A nanobody against an actinomycete antibiotic biosynthesis monooxygenase

A proline in one of the target's helices marks this site, its ring lying against a cluster of the nanobody's hydrophobic side chains. The target is an antibiotic biosynthesis monooxygenase from Actinomycetes, possibly a single domain of it. Nothing here is measured in a lab: every structure and outcome is a computed prediction.

Target sequence: MTAVTLMMLARIPEDGLPAFDTYENTVLPLLARYRGTLERRLRGTDDRTEIHLITFASEADYQAYRKDPERLAAAPGLQASRAEVEVFTVRDLG

Starting nanobody: QVQLVESGGGSVQPGGSLRLSCVVSGYTVGYYFIGWFRQVPGKGLEWVSGIDTDDGKTYYADSVKGRFTISQDNAKNTVYLQMNSLKPEDTAMYYCAAIDLSDGNDGLYIYWGKGTQVTVSS

Backbone model:
Amino acid sequence: MTAVTLMMLARIPEDGLPAFDTYENTVLPLLARYRGTLERRLRGTDDRTEIHLITFASEADYQAYRKDPERLAAAPGLQASRAEVEVFTVRDLG
Amino acid sequence: QVQLVESGGGSVQPGGSLRLSCVVSGYTVGYYFIGWFRQVPGKGLEWVSGIDTDDGKTYYADSVKGRFTISQDNAKNTVYLQMNSLKPEDTAMYYCAAIDLSDGNDGLYIYWGKGTQVTVSS
């Protein structure tokens, strides 16, 4: 019903970037299955941070994405990257 | 803390069967996806099968569909992987893993067992 907007912030160790990129290339395409859209994908100029702005048509869509089996199967790669990831629900203040 | 202990590995000839067990203990309040992964020395970790502990849905990598069956016995906190029609390419260290899907945890926390060896050879 109500759209959900999320901000993801990752801090990526230098030697973890290839694993992090492989993980992202695997899981970001899955967003479309759940009416999710990657609105912005920004990488810090030092390659040590990445920011996503993501929307889902509903909270239920977001929860279904979290449980996607292909996303979960890829989780060891994210763990191996040793990236530190935070996700917050946000709203656009203009 | 969540702990996972695998058992049931061993050596078999091609075409044989084994059943792996993964006993899960130390649950905190939460929701977990339980998966089997395997690793051949010198190669990366490969996902094999998984089960959503909430709704019981099961999932398989293409390489094992039709040969392996994952199941759970909630009364015993155990997940099983029945492996039939085993091939030499199934030789690997098999790991059970619990992926924490509790609110606020987006699969960032994975708890691993120590592994059980499966060897398929003539």
């Amino acid at each position: 019903m109500t759209a959900v907007t999320l901000m993801m912030l990752a801090r990526i160790p230098e030697d973890g970037l290839p694993a992090f990129d492989t993980y992202e290339n695997t899981v970001l395409p899955l967003l479309a299955r759940y009416r999710g859209t990657l609105e912005r994908r920004l990488r810090g100029t030092d390659d040590r941070t990445e920011i996503h702005l993501i929307t889902f048509a509903s909270e239920a869509d977001y929860q279904a994405y979290r449980k996607d089996p292909e996303r979960l199967a890829a989780a060891p790669g994210l763990q191996a990257s040793r990236a530190e990831v935070e996700v917050f629900t946000v709203r656009d203040l203009g | 803390q969540v702990q996972l202990v695998e058992s049931g590995g061993g050596s078999v000839q091609p075409g044989g069967s084994l059943r792996l067990s993964c006993v899960v203990s130390g649950y905190t309040v939460g929701y977990y996806f339980i998966g089997w992964f395997r690793q051949v020395p010198g190669k990366g970790l490969e996902w094999v099968s998984g089960i959503d502990t909430d709704d019981g849905k099961t999932y398989y990598a293409d390489s094992v569909k039709g040969r392996f069956t994952i199941s759970q016995d909630n009364a015993k906190n155990t997940v099983y992987l029945q492996m039939n029609s085993l091939k030499p390419e199934d030789t690997a260290m098999y790991y059970c893993a619990a992926i924490d899907l509790s609110d606020g945890n987006d699969g960032l926390y994975i708890y691993w067992g120590k592994g059980t060896q499966v060897t398929v050879s003539s």

Numbering runs sequentially along each chain and follows no antibody scheme. The proline is target P76, met by binder framework residues F37, L45 and W112 and by I110 of CDR3. Nearby, target L72 lies against binder F33, I99 and L101, while target R66 forms a salt bridge with binder D106. Each variant is built on and compared with the incumbent, the best design so far, which is initially the starting nanobody.

Variant 1. Y31D+D103N+N105Y leaves computed binding about level, and the incumbent stays. In CDR1, binder Y31 rests against target K67, whereas the aspartate finds no steady partner despite its complementary charge. In CDR3, position 103 only grazes target R66 before and after, and the new Y105 brushes target V85, E86 and V87. Binder D106 loses its hydrogen bond to target Y62 and its salt bridge with R66. These losses may be cheap or offset; the combination cannot say which.

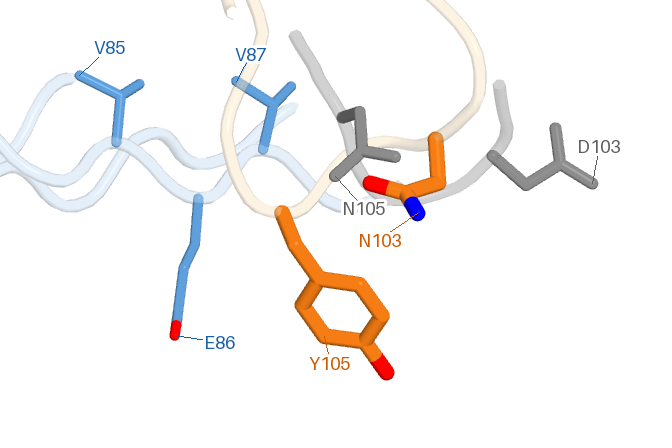
N105Y and D103N near target V85, E86 and V87, with the old binder laid onto the new pose, old side chains in gray, new ones in orange and target residues in blue. In every panel, a dashed line is a polar contact in that particular model; the description keeps to bonds found in a majority of the models.

Variant 2. With G104P, computed binding holds steady, and the swap is not kept. This CDR3 glycine only skims target R66. Proline, which restricts the backbone, brings a backbone hydrogen bond to target Y62, and binder D103 gains one to R66. Meanwhile binder Y31 leaves target K67, and D106 loses its bond to Y62. The loop appears to trade contacts without net benefit.

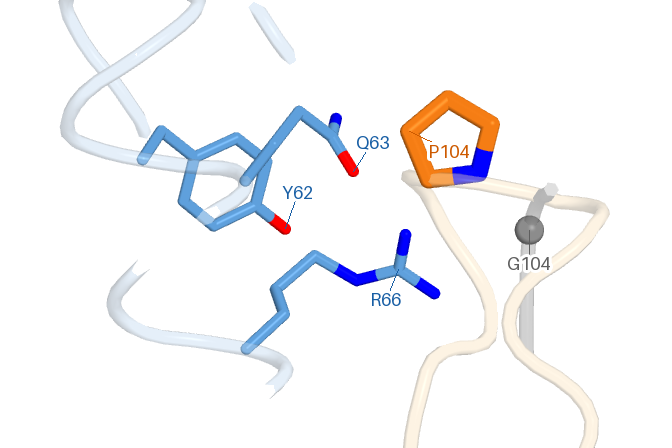
G104P with target Y62, Q63 and R66.

Variant 3. S102G makes no real difference to computed binding, so the incumbent stands. This CDR3 position bonds to target R66 through the backbone, which glycine does as well as serine, suggesting that the hydroxyl is dispensable. The bond from binder D106 to target Y62 again disappears at no evident cost.

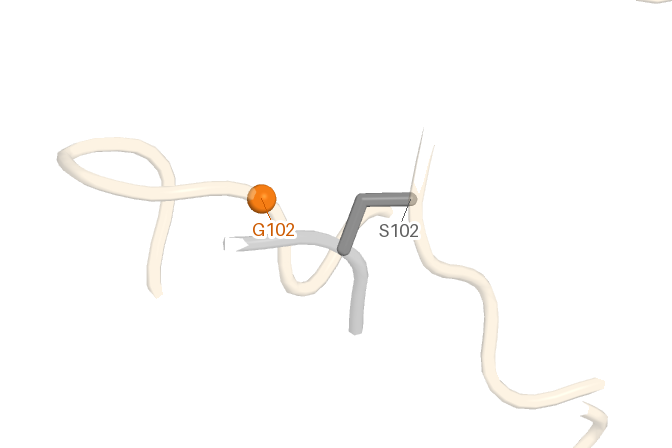
S102G, with no target residue close enough to be drawn.

Variant 4. Computed binding is essentially unchanged by K57N, which is set aside. Neither lysine nor asparagine at this CDR2 position has a steady target contact, which probably explains why removing the charge matters little. Binder Y31 also comes away from target K67, so that contact looks expendable.

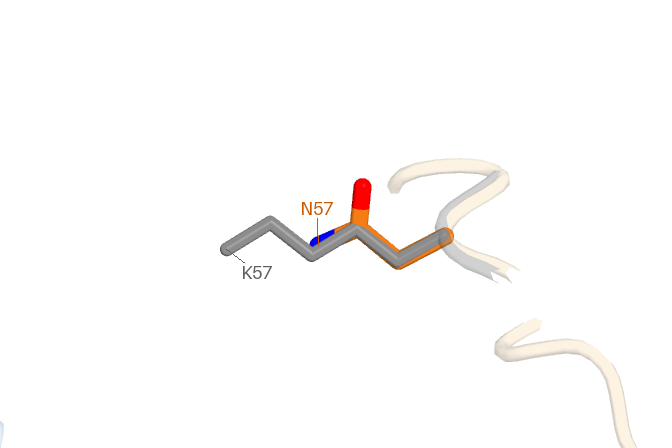
K57N, with the old binder laid onto the new pose and no target residue close enough to be drawn.

Variant 5. I110L keeps computed binding about where it is, and isoleucine stays. Either side chain at this CDR3 position lies against target A75, P76 and Q79, with a backbone hydrogen bond to Q79. Binder D106 adds a contact with target V87. The two aliphatic residues are the same size, and this helical surface seems indifferent to where they branch.

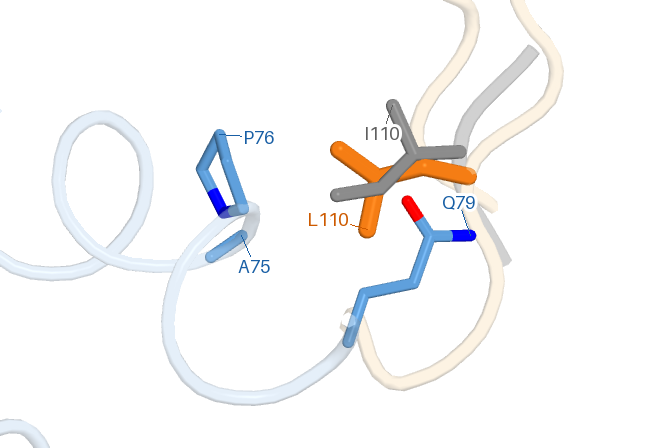
I110L with target A75, P76 and Q79.

Variant 6. F33W sends computed binding up and becomes the incumbent. Both rings at this CDR1 position sit against target L72, and no new partner appears. The larger indole plausibly covers the leucine more fully, burying more nonpolar surface, though the contacts alone do not establish this.

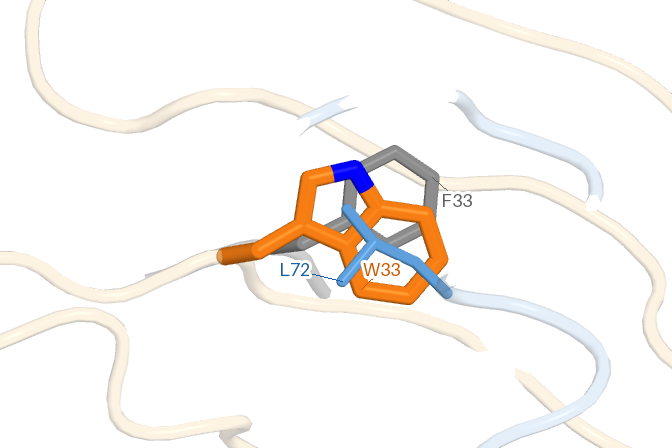
F33W with target L72.

Variant 7. Under D52K+I99N+G104H, computed binding goes down sharply, and the swaps are dropped. In the incumbent, D52 of CDR2 forms a salt bridge with target K67, while in CDR3 I99 lies against target L72 and G104 grazes R66. The variant has no reliably predicted pose, so its contacts cannot be read. Placing a lysine opposite a lysine, or a polar amide against a leucine, could each be harmful, but no single swap can be blamed.

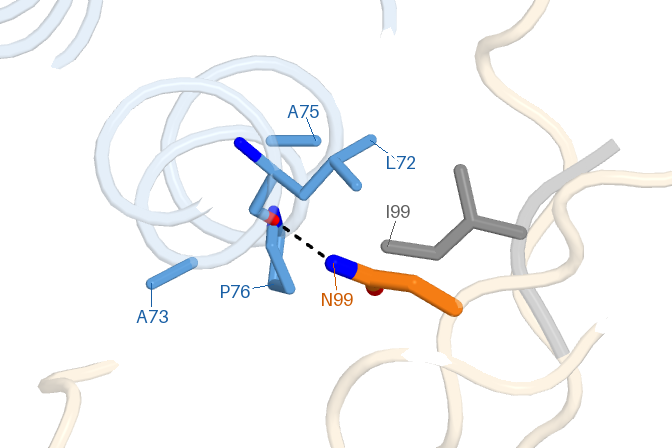
I99N with target L72, A73, A75 and P76.

Variant 8. Computed binding goes up with T53G+G104P+Y109K, and all three swaps pass into the new incumbent. Position 53 in CDR2 and position 109 in CDR3 have no steady target contact before or after, and P104 only brushes target Y62 and V87. The changes lie with their neighbours. Binder N105 now rests on target E86 and hydrogen bonds to the backbone of V87, and binder D103 gains a backbone bond to R66. Binder S102 gives up its bond to R66, D106 its bond to Y62, and L108 its contact with V85.

CDR3 seems to settle differently against the target's strand. G104P alone was neutral in an earlier background, so the credit belongs to the set.

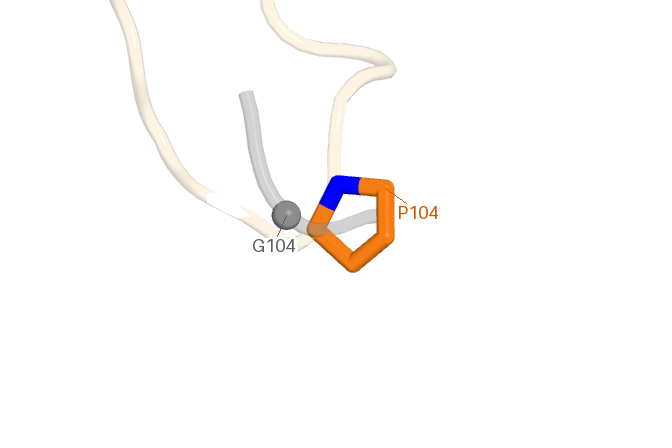
G104P, with no target residue close enough to be drawn.

Variant 9. W33F+D106S+I110Y takes computed binding far down, leaving the incumbent in place. Binder F33 still meets target L72 but reverses an earlier gain. In CDR3, serine cannot make the salt bridges that D106 now forms with target R66 and R71. Y110 retains only target A75, losing P76 and Q79. Binder N105 exchanges its hold on target E86 and the V87 backbone for packing on V87 and a hydrogen bond to T89. Any of the three swaps could contribute to the drop.

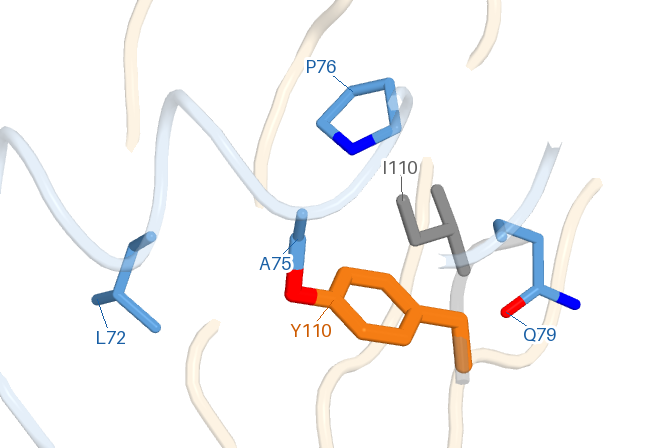
I110Y with target L72, A75, P76 and Q79.

Variant 10. L108F brings computed binding down and is not kept. The CDR3 leucine nestles among target R71, A75 and L78; phenylalanine keeps these and also reaches Y23. However, binder N105 loses target E86 and V87, and D106 no longer lies against R66. The ring may fit only by displacing the rest of the loop.

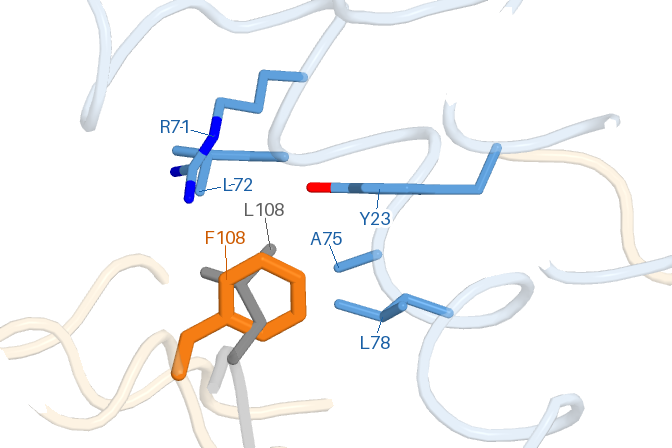
L108F with target Y23, R71, L72, A75 and L78.

Variant 11. With L108W, computed binding goes down steeply, and leucine remains. Tryptophan touches the same target residues as phenylalanine. Binder N105 again leaves the strand and I110 loses target P76, while new contacts from binder L101 to target K67 and from P104 to Y62 do not compensate. The penalty grows with ring size, which suggests limited room here.

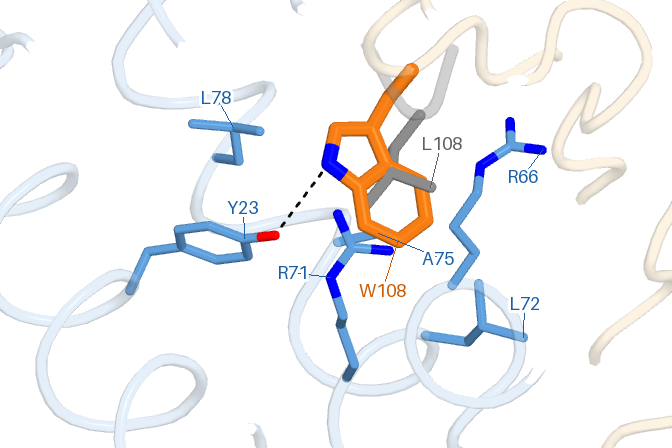
L108W with target Y23, R66, R71, L72, A75 and L78.

Variant 12. Computed binding goes a long way down with Y59I, so the incumbent holds. Both residues at this CDR2 position contact target P69, but in CDR3 N105 loses target E86 and V87, and D106 stops resting on R66. Aromatic faces stack well on proline rings, so the tyrosine may steady the whole pose in a way the smaller, branched isoleucine cannot.

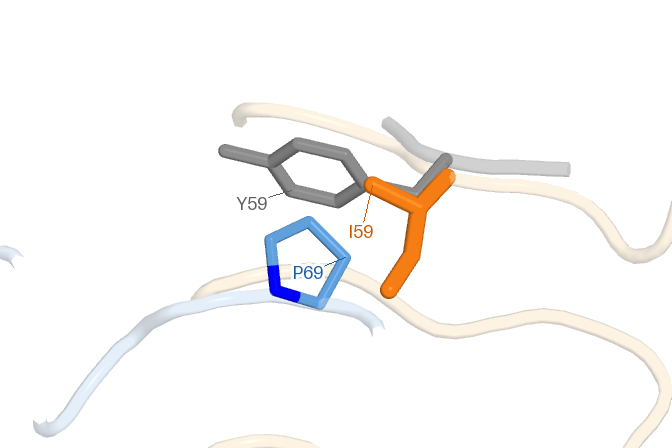
Y59I with target P69.

Variant 13. For G107Q, computed binding goes up, making it the incumbent. The CDR3 glycine hardly reaches target L78, whereas glutamine hydrogen bonds to the backbone of target A83 and V85, where a loop leads into the strand. Its long side chain ends in an amide that can both donate and accept hydrogen bonds, a likely match for exposed backbone.

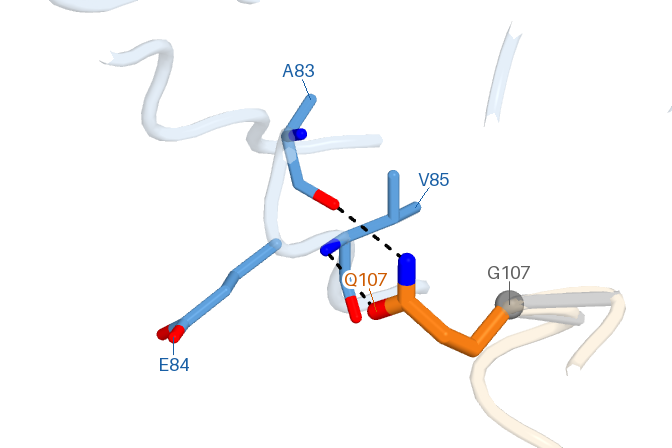
G107Q with target A83, E84 and V85.

Variant 14. D52T+N105S+I110F drives computed binding down heavily and is discarded. In CDR2, T52 touches target K67 but cannot form the salt bridge. In CDR3, the shorter S105 only skims target E86 and V87, and F110 keeps A75 and P76 but loses Q79. Binder Q107 also loses its bond to target A83. With so many interactions weakened together, the cost cannot be apportioned.

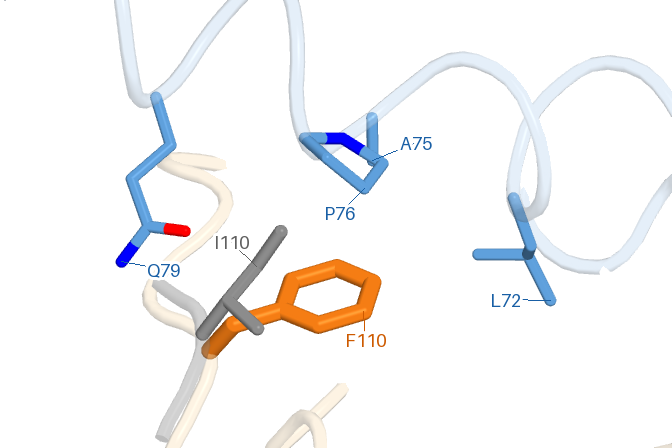
I110F, one of three swaps, with target L72, A75, P76 and Q79.

Variant 15. On its own, I110F sends computed binding far down, and the incumbent stays. Phenylalanine still meets target A75, P76 and Q79, but the backbone hydrogen bond to Q79 is gone. Leucine preserves that bond, while every aromatic variant here loses it, so a bulky ring probably holds the binder's backbone away from the helix. This swap could by itself account for the previous variant's drop.

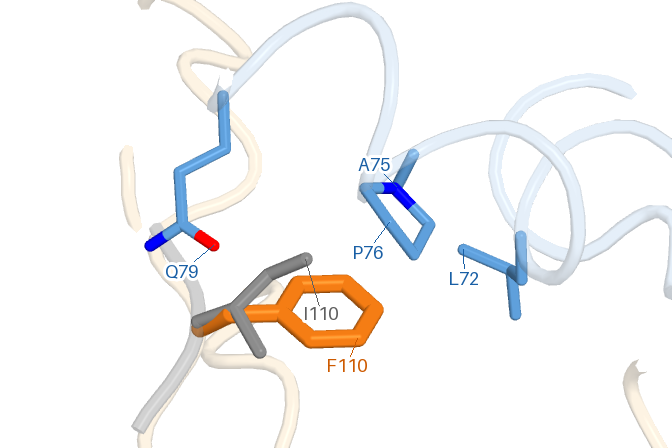
I110F with target L72, A75, P76 and Q79.

Variant 16. After D106T, computed binding goes down markedly, and the swap is not retained. Aspartate pairs with target R66 and R71, whereas neutral threonine only grazes V85. Binder N105 also leaves the strand, and L108 loses target A75. Together with the serine variant, this suggests that a hydroxyl cannot replace the negative charge, although the first variant tolerated losing the R66 bridge with aspartate still present.

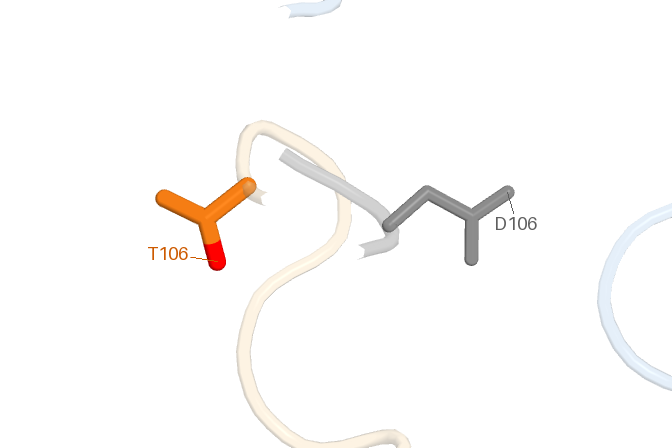
D106T, with the old binder laid onto the new pose and no target residue close enough to be drawn.

The best design overall is variant 13, carrying F33W+T53G+G104P+G107Q+Y109K. Its computed binding is far above that of the start, and its interface is predicted with confidence.

Final nanobody: QVQLVESGGGSVQPGGSLRLSCVVSGYTVGYYWIGWFRQVPGKGLEWVSGIDGDDGKTYYADSVKGRFTISQDNAKNTVYLQMNSLKPEDTAMYYCAAIDLSDPNDQLKIYWGKGTQVTVSS

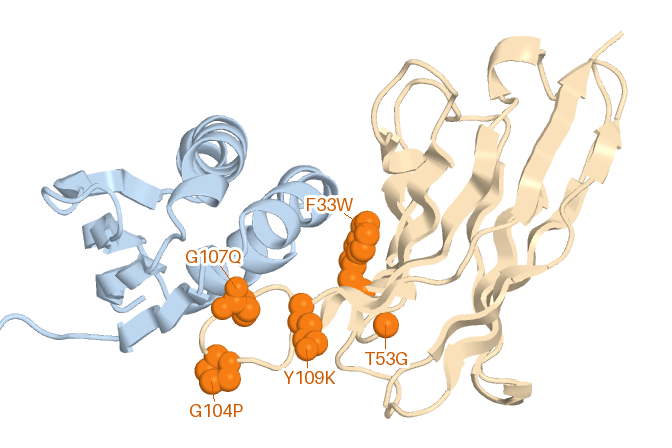
The whole final complex, with the target in pale blue, the binder in pale orange and side chains that differ from the start as orange spheres.

Against this target, the predictions favor close hydrophobic cover of the helices: tryptophan at binder 33 on target L72, tyrosine at 59 on P69, leucine at 108 against A75 and L78, and isoleucine or leucine at 110 with its backbone bond to Q79. Binder I99 and L101 also cover L72, and framework F37, L45, W47 and W112 cover A73 and P76, though none is tested alone.

On the polar side, they favor aspartate at binder 106 between target R66 and R71, and glutamine at 107 reaching the backbone of A83 and V85. Binder D52 opposite target K67 and N105 on the strand also look worth keeping, on less direct evidence. Binder positions 57 and 102 appear tolerant. The predictions disfavor aromatic rings at 108 or 110, isoleucine in place of Y59, and a small neutral residue at 106, and they suggest that an added contact is worth little if it pulls CDR3 off the strand.